Predicted effects of antibody mutations at a helical face of a bacterial HPt domain

The surface that the binder covers is a helical face of a bacterial HPt domain-containing protein, the target. It combines a greasy patch of leucine, valine, isoleucine and phenylalanine with a rim of charged and polar side chains. HPt domains are known for relaying phosphoryl groups through a histidine in bacterial signalling. The binder is an antibody Fv, with heavy chain H and light chain L. Structures and binding outcomes alike come from a structure prediction model and are at best reasonable guesses, not measurements.

Target sequence: MDFKHLANELGVGEDIFIELVDSWINSTGEDIVTLESVRDASDINKAVDYAHKIKGASFQLGFNEIAEVAKSVEIRARSGSIEGLAAALGELRTKRVEIMEFRKNFPTHA

Starting binder sequence: VH: QVQLVQSGAEVKKPGASVKVSCRASGYNIADYATHWVRQAPGQGLEWMGWSIAKFGLTNYTQKFQGRVTLTTDTSINTAYMELSRLRPDDTAVYYCARGEGFLGGKHEIDPWGQGTLVTVSS VL: QSVLTQPPSASGSPGQSVTISCTGTSNDIAKLDYVSWYQHHPGKAPKLMIYEVSYRHSGVPDRFSGSKSGNTASLTVSGLQAEDEADYYCNSLINRRYWVFGGGTKLTVL

A model of the two together, with the target as the first chain:
């Protein structure tokens, strides 16, 4: 994970990129909690909507592995299935923690 | 209803500048990207750039480097595109359009303003 | 650099199907899920039809469909109607930073 490179690809300063990462950490944490509440097909649209949100936000910041996990949830949910959701949420939690550790160790600016 | 309303047609001479306004209603323009796209006569759509007022961010193609300025006045929910050093081949219809800001998850461009014809002639 | 190539024209009779292609000069389309299709009638604003390759925008008839294979995205219009006569543009997000439109396809209904 190389936040300097990702900021440069996005065309933003590192300070702005770090602000976006902090927002992503908070928003994705909330979205994961929401996805944990999905129990069956009666909530399938919630799975679609929140998986789509995590996918798009992660892709925009260059977190491609995270975006692919969310994409798999979205695709299955659009076909009417929440199969694999619990496993995907576990992976999303792990990857979010990894981003948080990179963020914590990233030098801040004045 | 989500809507973008642009300023009226403009006629300019080569070397002048033009500033097109794009007023949003039904949403807070600060929270979204505003895209600018133009279409010259007989040509296709050409993406020029976007701005996201919340983060003070702009991005545009290298073709317009040094000639385009994208700004937003959040107090009146309005975005602006200013194109300087106009040439006759800048004659086009200029569109603003909404894009999703960061963390919204969408990357498509919708809705669009009605377009603003800018004619550059001597 | 990625350039999106579309045929300059396509045509069909009412009730038939027409497919419009959009081919990248790199693998950008194959790697990205953010290809969109816009319908543009002369004198009106462009209208979003398909986003993220294959999802119909709200209010778009199901006779419009999108797909991709390799480095080529496709818009298919089935059950062709007179009002479908318009210019059609593909669009893709390049390097998470730039939007690029294809050259456009004039669809004529015969």

Numbering is sequential along each chain, not a standard antibody scheme. Binder residues carry the prefix H: or L:, and residues without a prefix belong to the target. The starting design is the first template, and a set of mutations enters the template only when it is predicted to bind better.

In the starting model, the heavy chain covers much of the greasy patch: H:F55 meets E19 and L20, H:L57 meets V12 and I16, and H:F102 meets L10, L20 and Q60. The light chain adds charge pairs, L:D33 with K71, L:E52 with K55 and L:R96 with E9, while L:L32 and L:Y34 lie against F59.

In trial 1, the complex formed by the target and the binder bearing H:F55->M plus L:R96->N is likely much looser than with the template. H:F55, in CDR-H2, touches E19 and L20. L:R96, in CDR-L3, pairs with E9 and lies against F59 and G62. The model places neither new side chain reliably, so their contacts remain unknown. One plausible factor is that asparagine has no charge with which to hold E9.

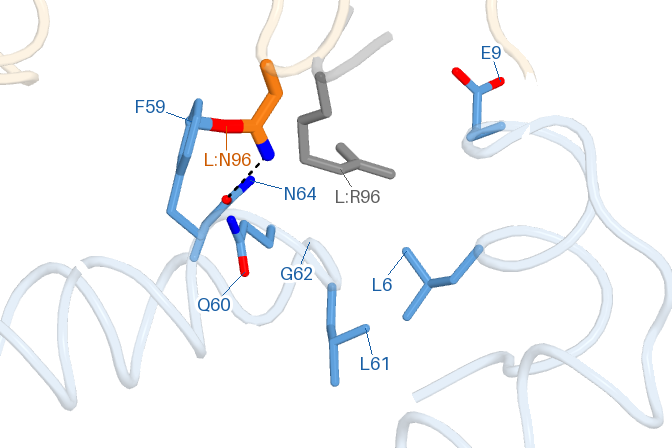
Close-up of L:R96->N near target residues E9, F59, Q60 and G62, with the old side chain in gray, the new one in orange and the target's residues in blue. Each close-up shows one of several predicted models, with close polar atoms joined by dashes; the text goes by what most predictions agree on, which may be fewer bonds.

In trial 2, the predicted effect of H:G101->F plus H:H107->F on binding is positive. Both sites are in CDR-H3. H:G101 makes no lasting contact, whereas H:F101 rests on L20 and Q60. H:H107 hydrogen-bonds to the backbone of G56 and touches Q60; H:F107 gives up that bond but lies against G56, F59 and Q60. H:F55 loses E19. The added aromatic surface probably suits this greasy area, though the two mutations cannot be credited separately. Both join the template.

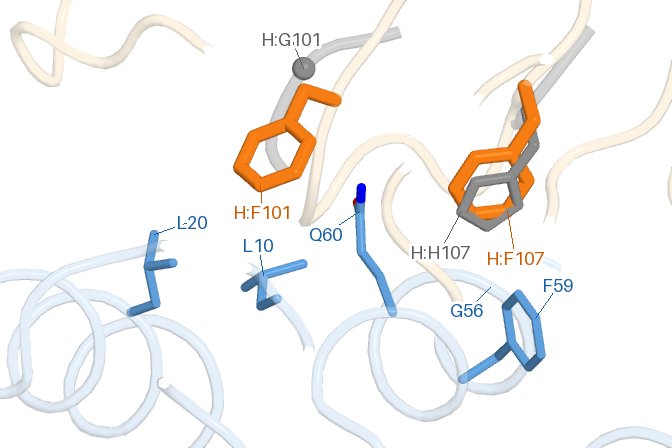
Close-up of H:H107->F and H:G101->F with target residues L20, G56, F59 and Q60.

Trial 3: computed H:F102->I plus H:F107->N plus L:D33->G plus L:R97->L vs. the template; predicted outcome negative for binding. H:F102 sits on L20, while H:I102 shifts to Q60 and L61 and adds a backbone hydrogen bond to Q60. H:N107 keeps only a hydrogen bond to Q60, losing G56 and F59. In CDR-L1, L:G33 has no side chain to pair with K71. In CDR-L3, L:L97 keeps L10 but not G11. The lost charge pair is a likely contributor, but four mutations arrive together.

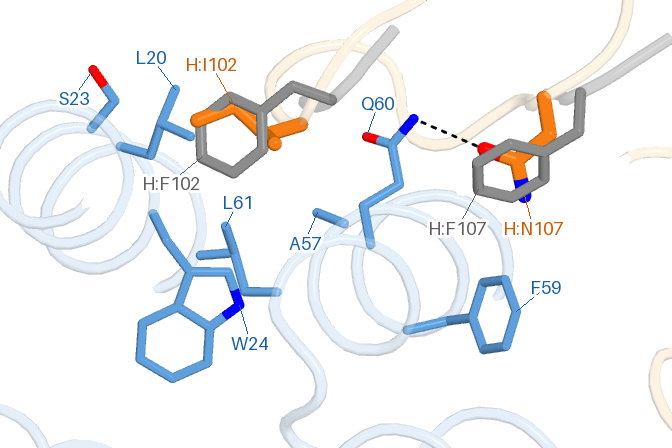
Close-up of H:F102->I and H:F107->N with target residues L20, F59, Q60 and L61.

In trial 4, relative to the template, L:D33->M plus L:R96->L is predicted to bind far worse. L:D33 forms a salt bridge with K71, which L:M33 merely grazes. L:R96 pairs with E9, hydrogen-bonds to the backbone of L6 and Q60, and touches F59, Q60 and G62; L:L96 keeps only F59 and Q60. Both mutations replace a charged side chain with a neutral one, which may explain the large predicted drop.

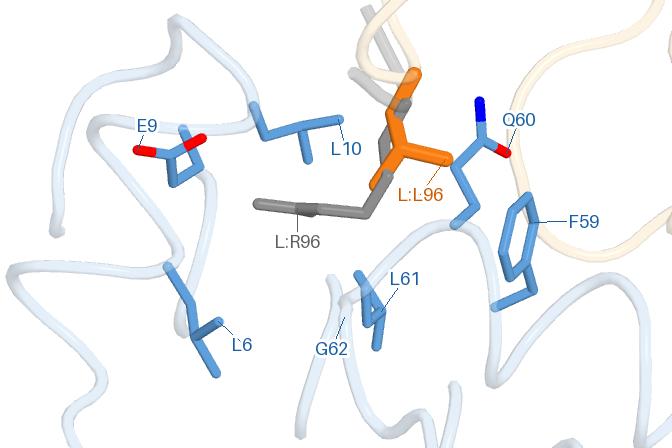
Close-up of L:R96->L with target residues L6, E9, F59, Q60 and G62.

In trial 5, the complex formed by the target and the binder bearing L:R96->L plus L:W99->Y is likely much looser than with the template. L:L96 retains F59 but loses the salt bridge to E9 and the hydrogen bonds to the backbone of L6 and Q60. L:W99, also in CDR-L3, has no lasting target contact before or after its change. The missing charge at position 96 is the clearer suspect, although an indirect effect of the tyrosine cannot be excluded.

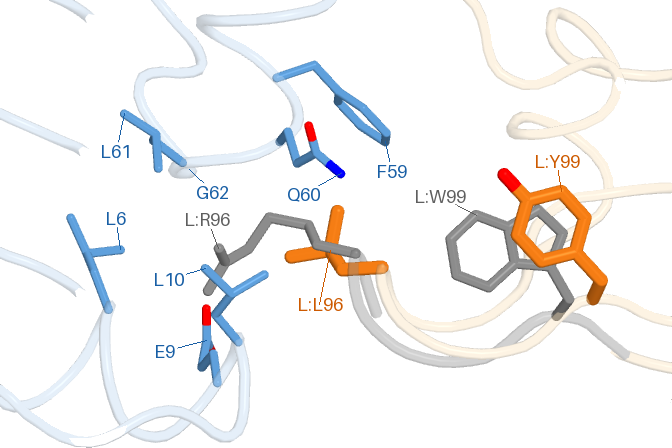
Close-up of L:R96->L and L:W99->Y with target residues L6, E9, F59, Q60 and G62.

In trial 6, the predicted effect of H:F101->Y plus H:F102->Y plus H:F107->L plus L:L93->I on binding is negative. H:Y101 gives up L20 and only skims Q60. H:Y102 gains ground, reaching L10 and Q60 as well as L20, with a backbone hydrogen bond to Q60. H:L107 keeps F59 and Q60 but leaves G56, and L:I93, in CDR-L3, no longer reaches F59. The greasy contact lost elsewhere may outweigh the gain at H:102.

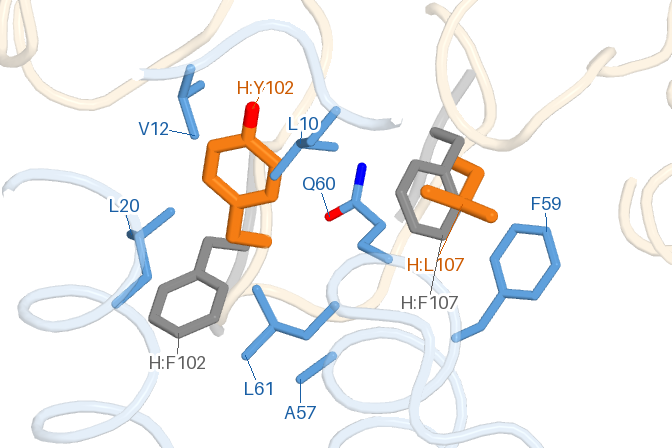
Close-up of H:F102->Y and H:F107->L with target residues L10, L20, F59 and Q60.

Trial 7: computed H:L57->R plus L:D33->S vs. the template; predicted outcome negative for binding. H:L57, in CDR-H2, covers V12; H:R57 still touches it and adds a hydrogen bond to the backbone of G11. L:S33 hydrogen-bonds to K71 where L:D33 forms a salt bridge. Serine is polar but uncharged, so its hold on the lysine is probably weaker. The share due to the arginine remains open.

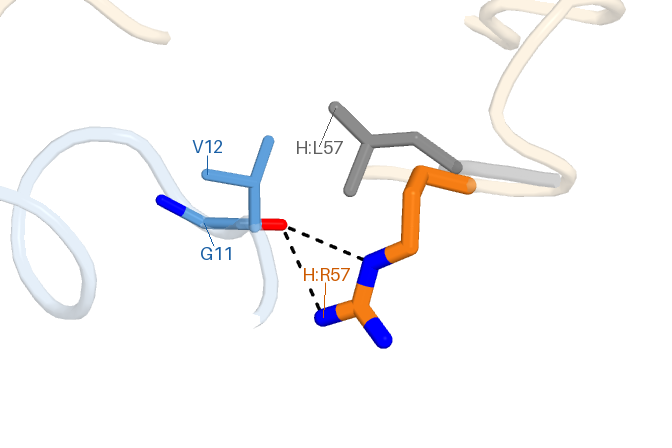
Close-up of H:L57->R with target residues G11 and V12, the old binder being laid onto the new pose.

In trial 8, relative to the template, H:L103->T plus L:R96->L is predicted to bind worse. H:L103, in CDR-H3, covers S23 and W24, whereas the smaller H:T103 leaves both and only brushes K53. L:L96 again keeps F59 while losing E9, G62 and the backbone of L6 and Q60. Lost greasy reach on one chain and lost charge on the other both plausibly contribute.

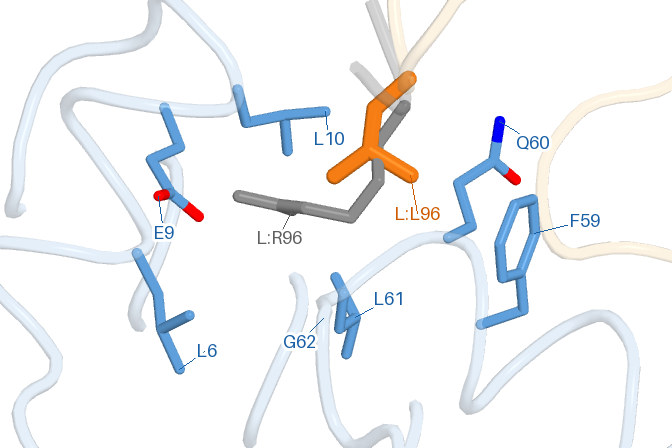
Close-up of L:R96->L with target residues L6, E9, F59, Q60 and G62.

In trial 9, the complex formed by the target and the binder bearing H:L57->Y plus H:F101->N plus H:L103->N plus H:G105->V is likely much looser than with the template. H:Y57 keeps V12 and adds G11. H:N101 loses L20 and Q60, and H:N103 makes only glancing contact with S23, K53 and A57. H:V105, in CDR-H3, gains K53 and a backbone hydrogen bond to H52. Small polar side chains at 101 and 103 probably cover this greasy patch poorly.

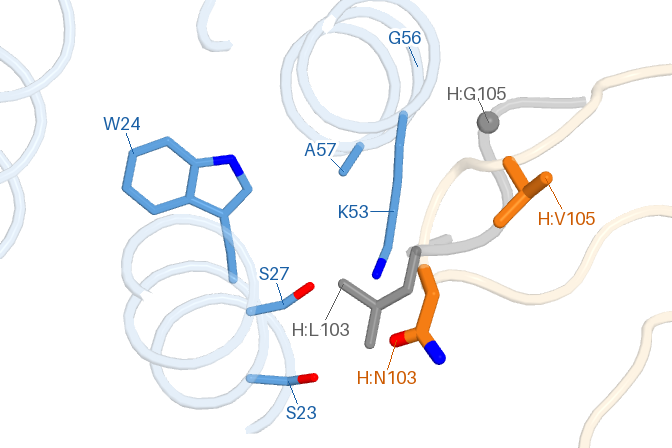
Close-up of H:L103->N and H:G105->V with target residues S23, W24, K53 and A57.

In trial 10, the predicted effect of H:F101->Y plus H:L103->G on binding is negative. H:Y101 leaves L20 and Q60 for a faint touch on S23. H:G103 abandons S23 and W24, offering only a backbone hydrogen bond to Q60. H:F55 regains E19, but L:L93 loses F59. Glycine has no side chain to cover the patch, a likely part of the loss.

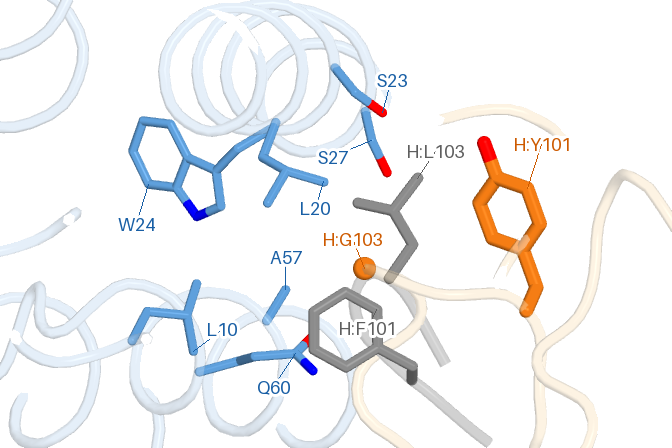
Close-up of H:L103->G and H:F101->Y with target residues L20, S23, W24 and Q60.

Trial 11: computed H:L57->I plus L:V35->L vs. the template; predicted outcome positive for binding. H:I57 keeps V12 and also reaches I16. L:V35, in CDR-L1, has no lasting target contact, nor does its leucine replacement, so contacts do not reveal its role. H:F55 regains E19, and L:R96 adds a backbone hydrogen bond to Q60. Isoleucine stays greasy, which plausibly suits V12 and I16. Both mutations enter the template.

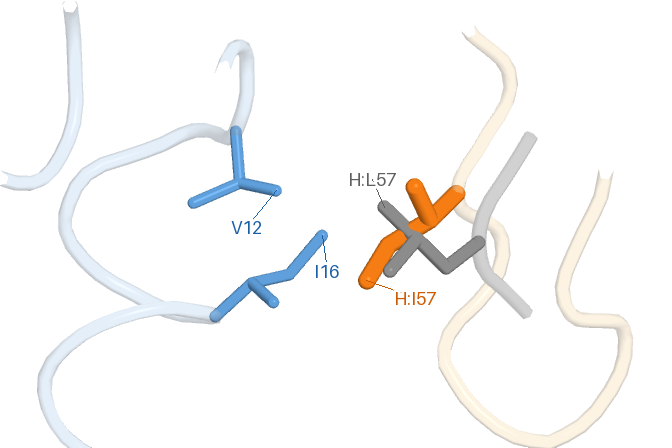
Close-up of H:L57->I with target residues V12 and I16.

In trial 12, relative to the template, H:L103->T plus L:Y34->E is predicted to bind worse. H:L103 now covers S23 and S27, but H:T103 drops both and just grazes K53. L:Y34, in CDR-L1, touches K55 and F59; L:E34 keeps only F59. Some hydrogen bonds appear elsewhere, while L:L93 loses F59. Threonine's smaller side chain may again leave the surface near S23 uncovered, and the loss of an aromatic ring beside F59 may add to the cost.

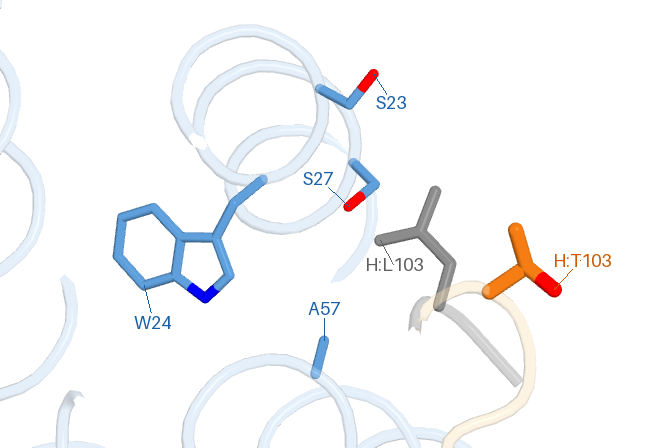
Close-up of H:L103->T with target residues S23, W24, S27 and A57.

In trial 13, the complex formed by the target and the binder bearing H:A53->P plus H:F102->L plus H:L103->E plus L:H57->P is likely tighter than with the template. H:L102 keeps L20, A57 and L61 and touches Q60, but loses S23, W24 and a backbone hydrogen bond to Q60. H:E103 hydrogen-bonds to S23 and still touches S27. H:P53 and L:P57, both in CDR2 loops, replace residues without lasting contacts and make none themselves. H:F55 gains S23 and H:I57 gains L20. Glutamate's ability to bond with the polar serine may help, but the four effects cannot be separated. All four join the template.

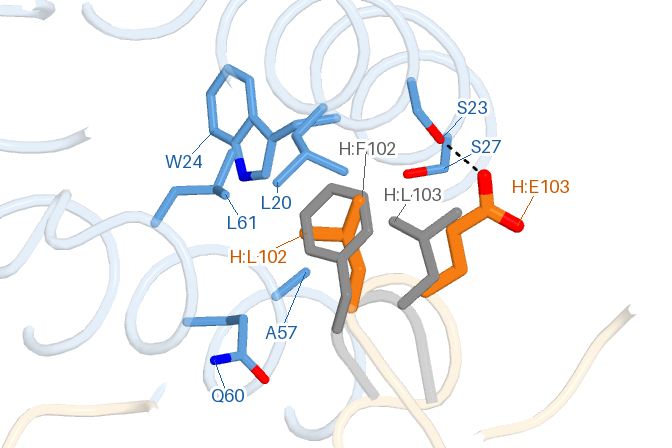
Close-up of H:F102->L and H:L103->E with target residues L20, S23, S27, A57 and Q60.

In trial 14, the predicted effect of H:L102->F plus L:Y34->E on binding is strongly negative. H:F102 keeps L20, A57 and Q60 and exchanges L61 for W24. L:E34 still touches F59. Nearby, H:F55 loses S23, H:I57 loses L20 and H:E103 loses S27. The bulkier phenylalanine may disturb its neighbors, but the direct contacts do not fully explain so large a drop.

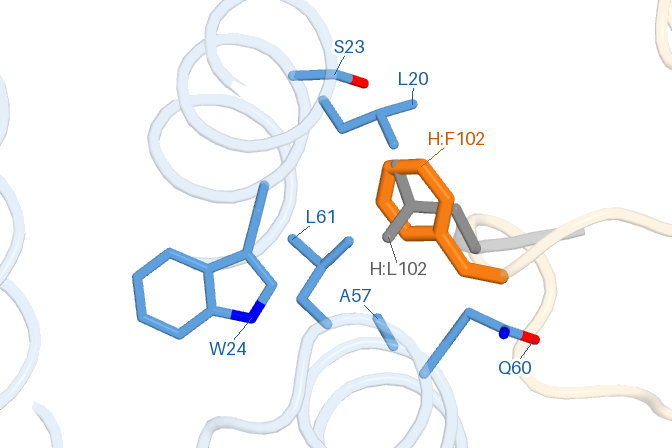
Close-up of H:L102->F with target residues L20, W24, A57, Q60 and L61.

Trial 15: computed H:F55->Y plus H:I57->N plus H:F107->P plus L:Y34->L vs. the template; predicted outcome strongly negative for binding. H:Y55 keeps L20 and gains I16 but loses E19 and S23. H:N57 retains only V12, losing I16 and L20. H:P107 loses G56, F59 and Q60 altogether, while L:L34 still touches F59. Less greasy and aromatic cover on the heavy chain probably matters most, though no single mutation can be blamed.

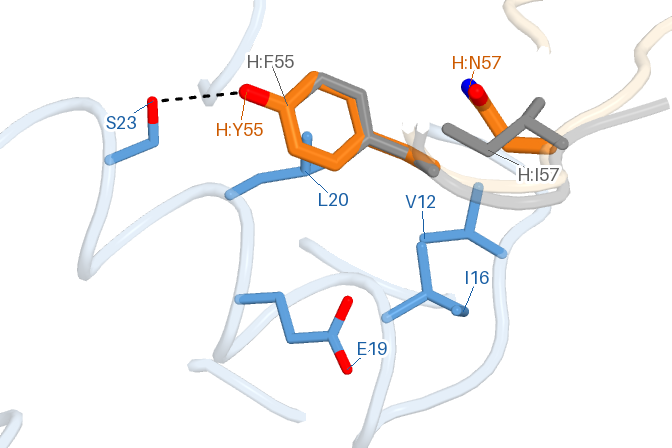
Close-up of H:F55->Y and H:I57->N with target residues V12, I16, E19, L20 and S23.

The best design overall is the template formed in trial 13, predicted to bind far better than the starting design. It carries H:A53->P, H:L57->I, H:G101->F, H:F102->L, H:L103->E, H:H107->F, L:V35->L and L:H57->P.

Final binder sequence: VH: QVQLVQSGAEVKKPGASVKVSCRASGYNIADYATHWVRQAPGQGLEWMGWSIPKFGITNYTQKFQGRVTLTTDTSINTAYMELSRLRPDDTAVYYCARGEFLEGGKFEIDPWGQGTLVTVSS VL: QSVLTQPPSASGSPGQSVTISCTGTSNDIAKLDYLSWYQHHPGKAPKLMIYEVSYRPSGVPDRFSGSKSGNTASLTVSGLQAEDEADYYCNSLINRRYWVFGGGTKLTVL

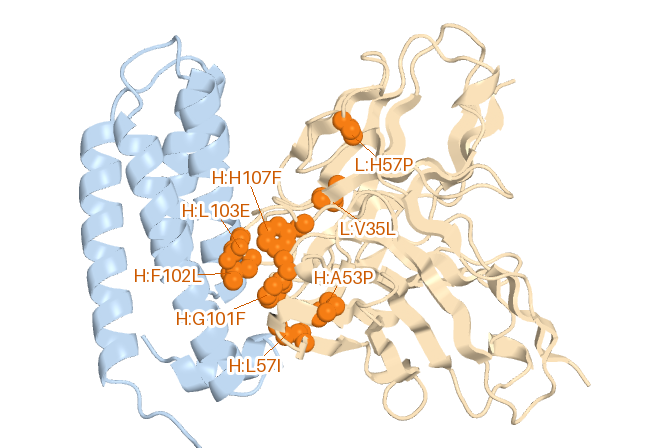
The whole final complex, with the target in pale blue, the binder in pale orange and the side chains that differ from the start as orange spheres.

The predictions favor a heavy chain that meets the target's greasy patch with greasy side chains. Phenylalanine at H:55, H:101 and H:107 and isoleucine at H:57 together cover V12, I16, L20, F59 and neighboring residues. The replacements tried for these residues, including tyrosine at 55, 57 and 101, asparagine at 57, 101 and 107, and proline at 107, all fall in losing combinations. Leucine is favored at H:102 in the final setting, though phenylalanine serves in earlier templates. At H:103, glutamate bonded to S23 is favored, while threonine, asparagine and glycine appear only in losing sets.

On the light chain, the predictions favor keeping charges matched to the target: L:R96 for E9 and L:D33 for K71. Every neutral replacement at either position belongs to a losing trial, even where leucine keeps F59 or serine still bonds to K71. L:Y34 is also best kept, since glutamate and leucine both touch F59 yet fall in losing sets. L:E52 pairs with K55 and H52 but lies near the like-charged E74, and L:Y55 contacts R78; neither is varied, so their importance is untested. Because the mutations always come in groups, these are preferences drawn from patterns, not proven single-residue effects. What to avoid is neutralizing the charge pairs, or placing small or polar side chains over the greasy patch without a partner.